The target is Mitochondrial division protein 1 from Aspergillus, possibly a single domain of it.

Target sequence: MQTLEGHSGSVSSVAFSGNGQLLASSPDDSTIKLWDAATGALKHTLEGHSDLVYSGAVYSVAFLGDGQLLASGSGDKTVKLWDIATGTLKYTLEGHSGTVFSVTFSGDGQLLASGSDDNTIKLWNTITGALKHNISTDRVATNIEFSEHLPLLTTNIGSFDIRNYYESFSTSSEKVAEVSLSADRWVTIQGQRELWLPPNYCPSSSTVKNSTIAFGSTSGRVAIIAFSVM

Starting nanobody, numbered sequentially rather than by an antibody scheme: QVQLVESGGGLVRPGGSLRLSCAASGSTFSFYIMGWYRQAPGKQRELVARIHDNGDTEYADSVKGRFTISRDNAKNAVYLQMNSLKPEDTAVYYCNALQRGIRVEMYWGQGTQVTVSS

Backbone model:
């Protein structure tokens, strides 16, 4: 287990790159930190979300592929796209009139989806940053994901057919171990309880990739635990 | 996972005040970002105020200076003090708990009616 230091506030959002080599973390300080997942070395601190009139807190981060781009959704009502190699801002995607709670890339990287408490889901062209489609909703859409196998966007409020917004659809066949964190603070591997977490490692700040789980804590630490499941 | 129960709604004259309360259940209350949303008939639900786990607050422009959100982590409660109420504040007010992580999770109360009318 490694502990990563560097955030000045609670760590609230974490994500791994597609190959698991990078970890992004986002505390309440409006920054995003990029880490080498194997060594724990800090690679970049991404700054640019606003802290002026309302919270610039970053609620969601997502990688494109093996870490070419990172998307971030913020209380400043924007989605930002970052070039990971340089640590620099590529696009600011404006159009939401509320906090952006969820961002995610399609598996093939053609599309970026964002959900906001302005009661919309927006689809963006990943390459150009242009808005492709706006979905009006009657409730706040969270838990937004592109299906791995179908041209669907699945959310807490329903599924949406998005075939018309792809240039071509492709599927992922990558096999991964089922690592999860239960409400009673057990890390499970393929449904079996393997590790109990102390109370200071709250489950609400966790992510899983490639048999690795990462946690945020209220002290600003990020803990990474790798499991062998084979 | 959290369950939320609002109280304190009612009928009030323009210029009056109300205090809404939200009781939360769950051992992780101190980790949630708490908030109030409102929905007038025929309108979409909109953010009114939010209070983060570190105490930072956000307010909609329409209520800034008139409403105050606060929390009491020992009592698992969040409050909305509403002053200088206007007829356009008439709505059902919903307590909200927001959990960050891999994805944002939101939990909602049943709502409490606030009516501002002469």
């Amino acid at each position: 287990m490694q502990t990563l230091e560097g955030h000045s506030g609670s760590v609230s959002s974490v994500a791994f790159s597609g190959n698991g080599q990078l970890l992004a973390s986002s505390p309440d300080d409006s920054t995003i930190k990029l880490w080498d997942a194997a060594t724990g070395a800090l690679k970049h601190t991404l700054e640019g979300h606003s802290d002026l009139v309302y919270s610039g807190a970053v609620y969601s981060v997502a990688f494109l592929g093996d870490g070419q781009l990172l998307a971030s959704g913020s209380g400043d009502k924007t989605v930002k796209l970052w070039d990971i190699a340089t640590g620099t801002l590529k696009y600011t995607l404006e159009g939401h009139s509320g906090t952006v709670f969820s961002v995610t890339f399609s598996g093939d990287g053609q599309l970026l989806a964002s959900g906001s408490d302005d009661n919309t889901i927006k689809l963006w062209n990943t390459i150009t940053g242009a808005l492709k489609h706006n979905i009006s909703t009657d409730r706040v859409a969270t838990n937004i994901e592109f299906s791995e196998h179908l041209p669907l966007l699945t959310t807490n409020i329903g599924s949406f057919d998005i075939r018309n917004y792809y240039e071509s659809f492709s599927t992922s066949s990558e096999k991964v171990a089922e690592v999860s964190l239960s409400a009673d603070r057990w890390v499970t591997i393929q449904g079996q309880r393997e590790l109990w977490l102390p109370p200071n490692y709250c489950p609400s700040s966790s992510t899983v990739k490639n048999s690795t789980i990462a946690f945020g804590s209220t002290s600003g630490r990020v803990a990474i635990i790798a499991f062998s499941v084979m | 996972q959290v369950q939320l129960v609002e109280s304190g709604g009612g009928l009030v004259r323009p210029g009056g005040s109300l205090r809404l309360s939200c009781a939360a259940s769950g051992s992780t209350f101190s980790f949630y970002i708490m908030g109030w949303y409102r929905q007038a008939p025929g309108k979409q639900r909109e953010l009114v105020a939010r209070i983060h786990d570190n105490g930072d607050t956000e307010y909609a422009d329409s209520v800034k200076g008139r409403f105050t959100i606060s929390r009491d982590n020992a009592k698992n409660a969040v409050y909305l003090q509403m002053n200088s109420l206007k007829p356009e504040d008439t709505a059902v007010y919903y307590c909200n708990a927001l959990q960050r992580g891999i994805r944002v999770e939101m939990y909602w109360g049943q709502g409490t009616q606030v009516t501002v009318s002469s």

All the structures and binding effects described here are computed predictions, and none has been measured.

## Candidate 1: R100F/G101Y/V104S

In the binder's CDR3, R100 forms a salt bridge with target D28, G101 pairs its backbone with target S12 and S204, and V104 rests against target Y59, F101 and T142. What does R100F/G101Y/V104S do?

Prediction: It ranks far below the starting nanobody, which remains the working design. No reliable binding position emerges, so the contacts cannot explain the drop. Losing the salt bridge and crowding the glycine site are both plausible causes.

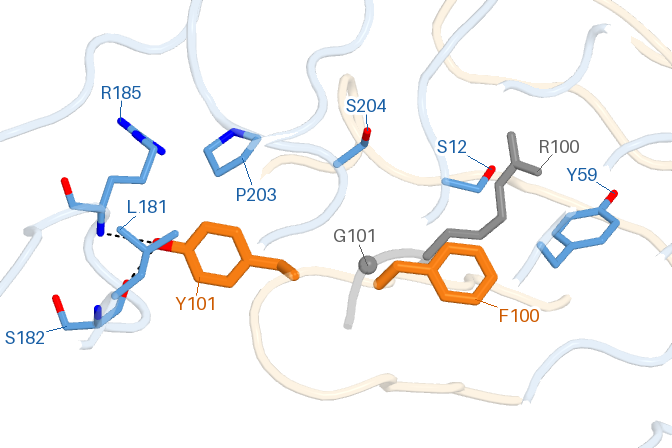
R100F/G101Y, with old side chains in gray, new ones in orange, and target residues including S12, Y59 and S204 in blue. In every panel, a dashed line is a polar contact in that particular model; the description keeps to bonds found in a majority of the models.

## Candidate 2: H52F/D56G/V104L

In CDR2, H52 only grazes target S55 and Y59, and D56 has no consistent partner. V104 lies against target Y59, F101 and T142. How does H52F/D56G/V104L fare?

Prediction: Computed binding goes up, and this becomes the working design. The nanobody shifts, settling F52 against target D28, Y54 and A57, while G56 brushes target Y54. L104 touches target F101 and T142, and its backbone hydrogen-bonds to target N143.

Binder N54 and R100 also gain hydrogen bonds to target Y54 and S10, respectively, while framework Q44 and R45 lose their contacts. The larger hydrophobic side chains may fill the interface better, but no single change can be credited.

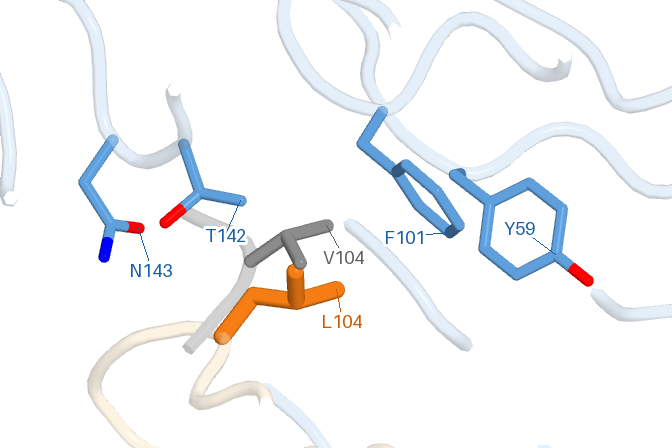
V104L beside target Y59, F101, T142 and N143.

## Candidate 3: L98I

L98 in CDR3 leans on the rings of target Y59 and F101. Does moving its branch point with L98I matter?

Prediction: The candidate ranks about level with the working design, so leucine stays. I98 keeps target F101 but loses Y59, and binder L104 loses its contact with target F101. This patch seems to tolerate a little repacking.

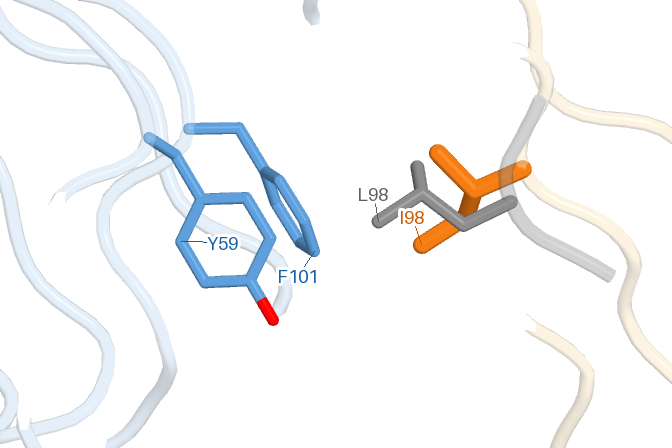
L98I with target Y59 and F101.

## Candidate 4: E58I

E58 in CDR2 sits against target S55. What happens when E58I swaps its acidic side chain for a hydrophobic one?

Prediction: Computed binding is essentially unchanged, and the change is not kept. I58 touches target Y54 instead, while binder L98 loses target Y59 and L104 loses target T142. Simply removing the charge does not appear to be enough for a gain.

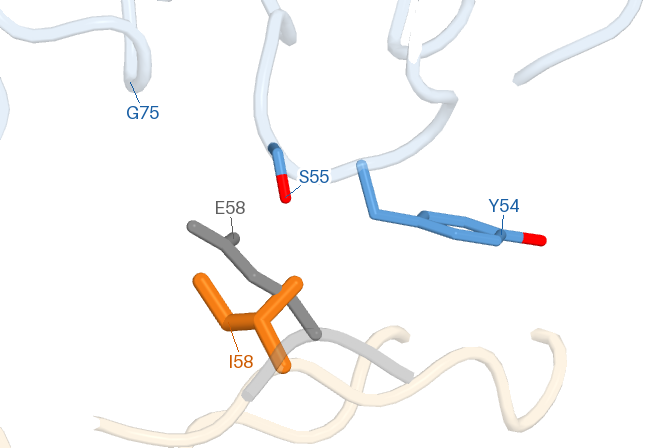
E58I near target Y54, S55 and G75.

## Candidate 5: F52Y/D53P/G56S

Within CDR2, F52 contacts target D28, Y54 and A57, and G56 skims target Y54. D53 hydrogen-bonds to target S10 but lies near the like charge of target D28. Where does F52Y/D53P/G56S rank?

Prediction: It ranks lower than the working design and is set aside. Y52 hydrogen-bonds to target Y59 and the Y54 backbone, and S56 meets target Y54. However, P53 has no lasting contact, R100 loses target S10 and S204 while gaining Y59, and binder I102 loses target L181. The lost bonds to S10 may outweigh the gains, and proline may also constrain the loop.

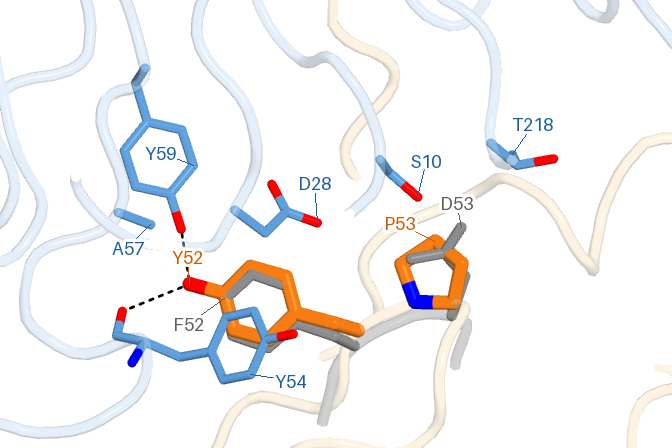
F52Y/D53P among target S10, D28, Y54 and Y59.

## Candidate 6: R50H/R100H/G101F

R50 in CDR2 forms a salt bridge with target D117, as R100 does with target D28. G101 bonds backbone to backbone with target S204 and S206. What is the effect of R50H/R100H/G101F?

Prediction: Computed binding falls sharply, and the working design stands. The nanobody cannot be placed with confidence. Histidine is shorter than arginine and mostly neutral, so it probably replaces neither salt bridge, and phenylalanine may obstruct the backbone pairing.

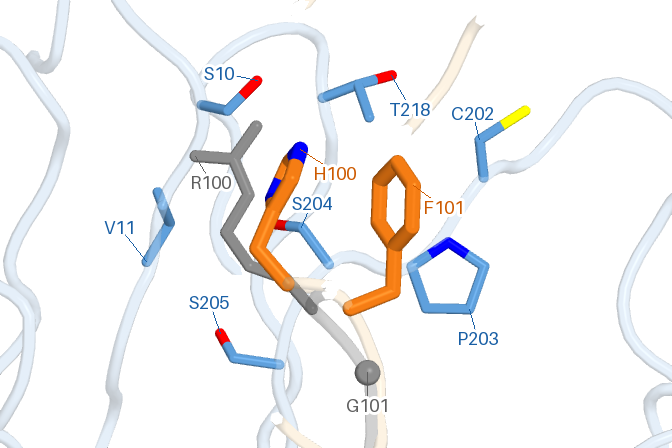
R100H/G101F overlaid on the working design's pose, near target S10, P203 and S204.

## Candidate 7: R50Y/G56R/L104W

Binder R50 pairs with target D117, G56 lightly touches target Y54, and L104 nestles against target F101 and T142. How does the interface respond to R50Y/G56R/L104W?

Prediction: The candidate scores far below the working design and is dropped. There is no dependable pose to inspect. Tyrosine cannot supply the positive charge that suits D117, and the other two side chains may be too large.

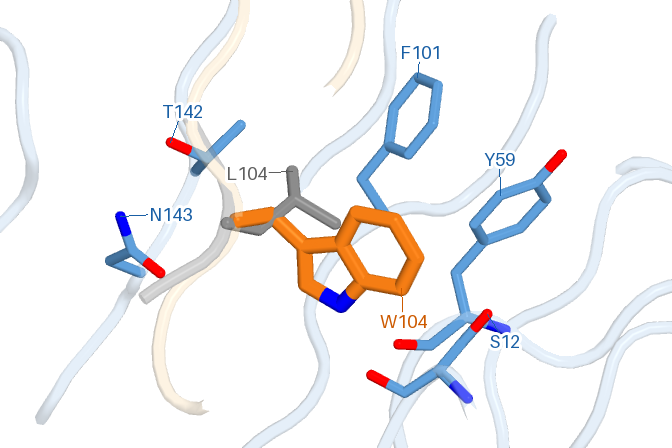
L104W laid onto the working design's pose, with target Y59, F101, T142 and N143.

## Candidate 8: R50H/L98V/R100N

Binder R50 and R100 engage target D117 and D28, while L98 contacts target Y59 and F101. What comes of shortening all three with R50H/L98V/R100N?

Prediction: The changes are predicted to impair binding severely, and none is kept. No clear binding position is found even with G101 intact. That points toward the lost arginines, though the smaller valine could contribute.

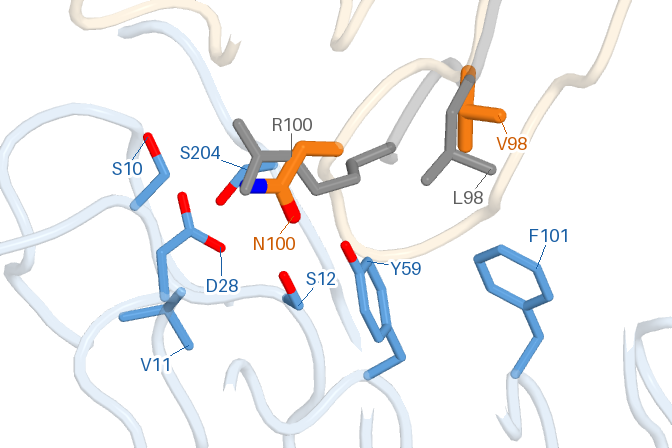
R100N/L98V superimposed on the working design's pose, beside target S12, D28, Y59 and F101.

## Candidate 9: I33L/R50L/I102L

I33 in CDR1 just reaches target Y59, R50 pairs with target D117, and I102 in CDR3 rests on target L181. What if I33L/R50L/I102L makes them all leucine?

Prediction: It ranks far worse, with no convincing pose, and the working design is retained. The isoleucine swaps are chemically mild, so leaving D117 without its positive partner is the likeliest cause.

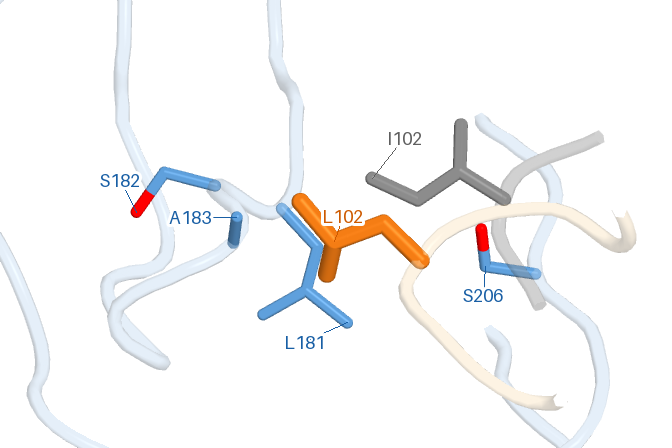
I102L placed on the working design's pose, near target L181, S182, A183 and S206.

## Candidate 10: E58S

Binder E58 still contacts target S55. How does a small polar side chain, E58S, compare?

Prediction: It scores above the working design and takes its place. S58 touches both Y54 and S55 of the target. Since isoleucine also removes the charge but brings no gain, serine's small size or polarity probably suits this target loop.

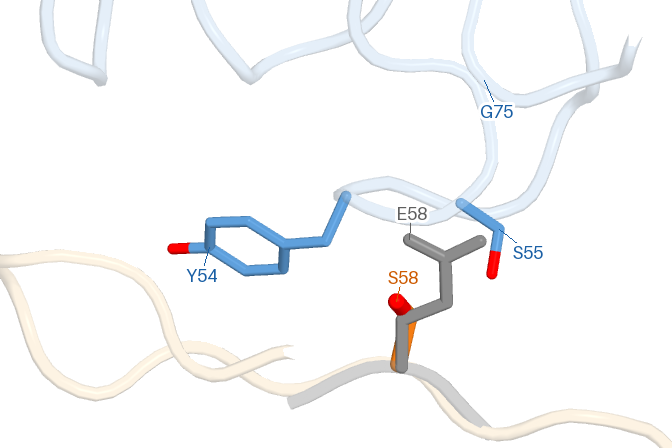
E58S next to target Y54, S55 and G75.

## Candidate 11: S58L

With binder S58 lying against target Y54 and S55, what does the larger, hydrophobic S58L do?

Prediction: Computed binding goes down, so serine stays. L58 keeps target Y54 but loses S55, and binder L104 loses target T142. Isoleucine shows the same pattern, suggesting that hydrophobic bulk here disturbs packing elsewhere.

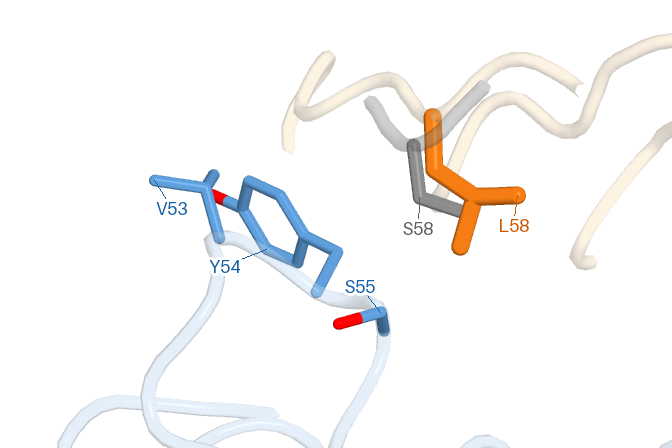
S58L alongside target V53, Y54 and S55.

## Candidate 12: R50N/S58V/G101Y

Binder R50 now hydrogen-bonds to target Y59 and T99 besides pairing with D117. S58 touches target Y54 and S55, and G101 bonds to the backbone of target S204. How does R50N/S58V/G101Y score?

Prediction: It scores far lower and is not carried forward. Its placement is too uncertain to read contacts from. Asparagine lacks arginine's reach and charge, and tyrosine may hold CDR3 away from the target strand.

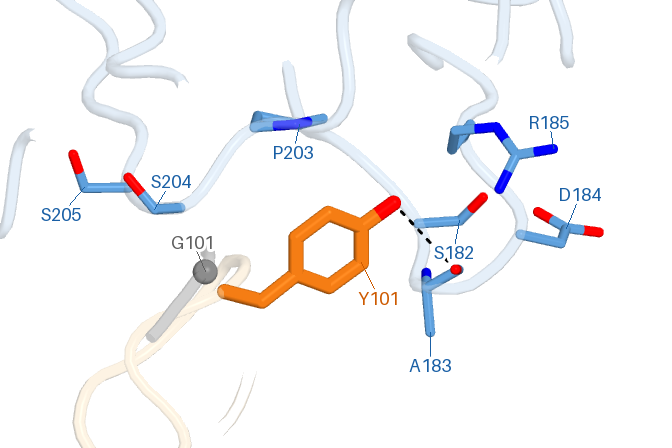
G101Y with target A183, R185, P203 and S204.

## Candidate 13: R50T/G101Y/I102V

Binder R50 links to target Y59, T99 and D117, G101 to the backbone of target S204, and I102 to target L181. What follows from R50T/G101Y/I102V?

Prediction: It ranks much lower, leaving the working design in place. The nanobody shifts, and T50 finds no stable partner. Binder Y101 lies against target A183 and P203 without the S204 backbone bond, while V102 touches target L181 and S182. The new packing apparently cannot replace the lost polar interactions.

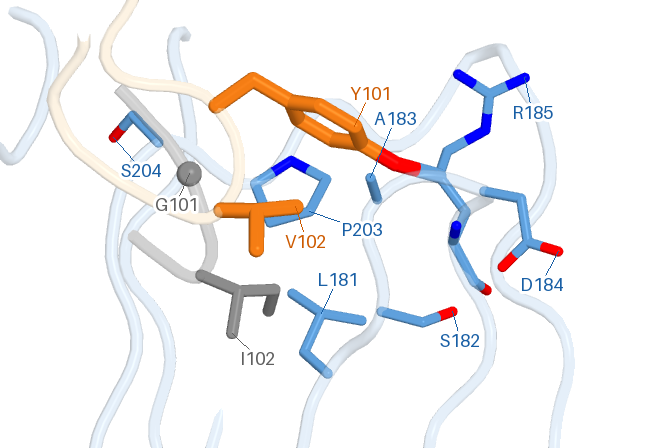
I102V/G101Y among target L181, S182, A183, P203 and S204.

## Candidate 14: F52Y/D53I/R100H

Binder F52 contacts target D28, Y54 and A57, and D53 hydrogen-bonds to target S10. R100 bonds to target S10 and S12 and pairs with D28. Where does F52Y/D53I/R100H land?

Prediction: Computed binding drops steeply, and the changes are discarded. Y52 again hydrogen-bonds to target Y59 and the Y54 backbone, but I53 only grazes target T218. H100 contacts target Y59 and S204 without the salt bridge or the bonds to S10 and S12. Losing that polar network is the likely cost.

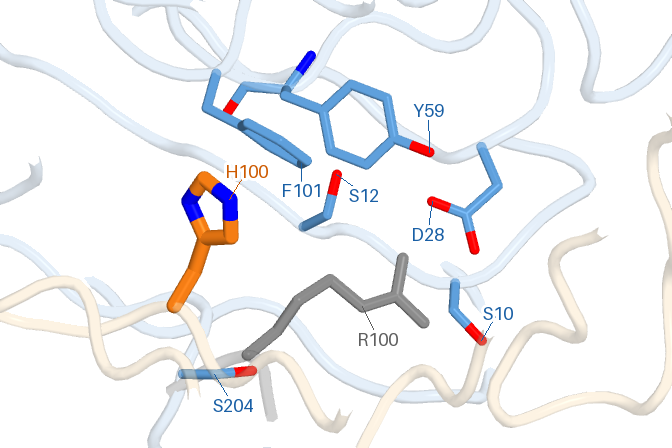
R100H surrounded by target S10, S12, D28, Y59 and S204.

## What this target wants from a binder

The best design carries H52F/D56G/E58S/V104L. It ranks far above the start, with moderate confidence in its predicted interface.

Final sequence: QVQLVESGGGLVRPGGSLRLSCAASGSTFSFYIMGWYRQAPGKQRELVARIFDNGGTSYADSVKGRFTISRDNAKNAVYLQMNSLKPEDTAVYYCNALQRGIRLEMYWGQGTQVTVSS

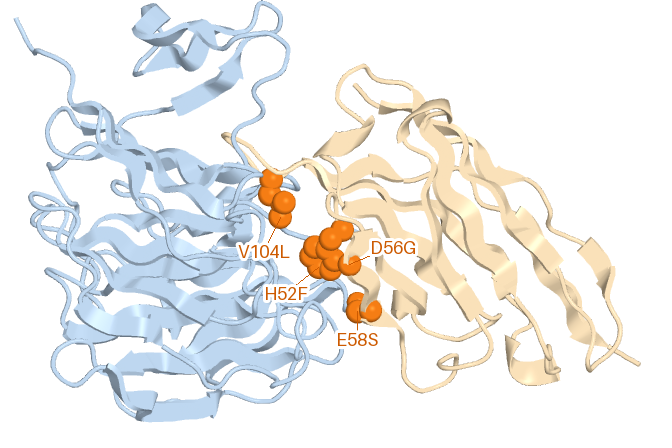
The whole final complex, with the target in pale blue, the binder in pale orange and side chains that differ from the start as orange spheres.

The predictions favor arginines at binder positions 50 and 100, pairing with target D117 and D28, and glycine at 101, where the backbone meets the target strand at S204. Every candidate that replaces any of these ranks far worse, although none is changed alone.

Around them, the favored binder offers hydrophobic side chains: F52 against target Y54 and A57, I102 against target L181, and L98, L104 and M106 around target F101. Isoleucine does about as well at 98. Binder F31 adds packing against target C202 and T218, while Y37, D53 and N54 hydrogen-bond to target D117, S10 and Y54, respectively.

At binder position 58 the predictions favor a small, polar serine, the only gain traced to a single change. They argue against hydrophobic bulk there, and against combinations that remove either arginine, put an aromatic ring at 101 or give up the hydrogen bonds to target S10.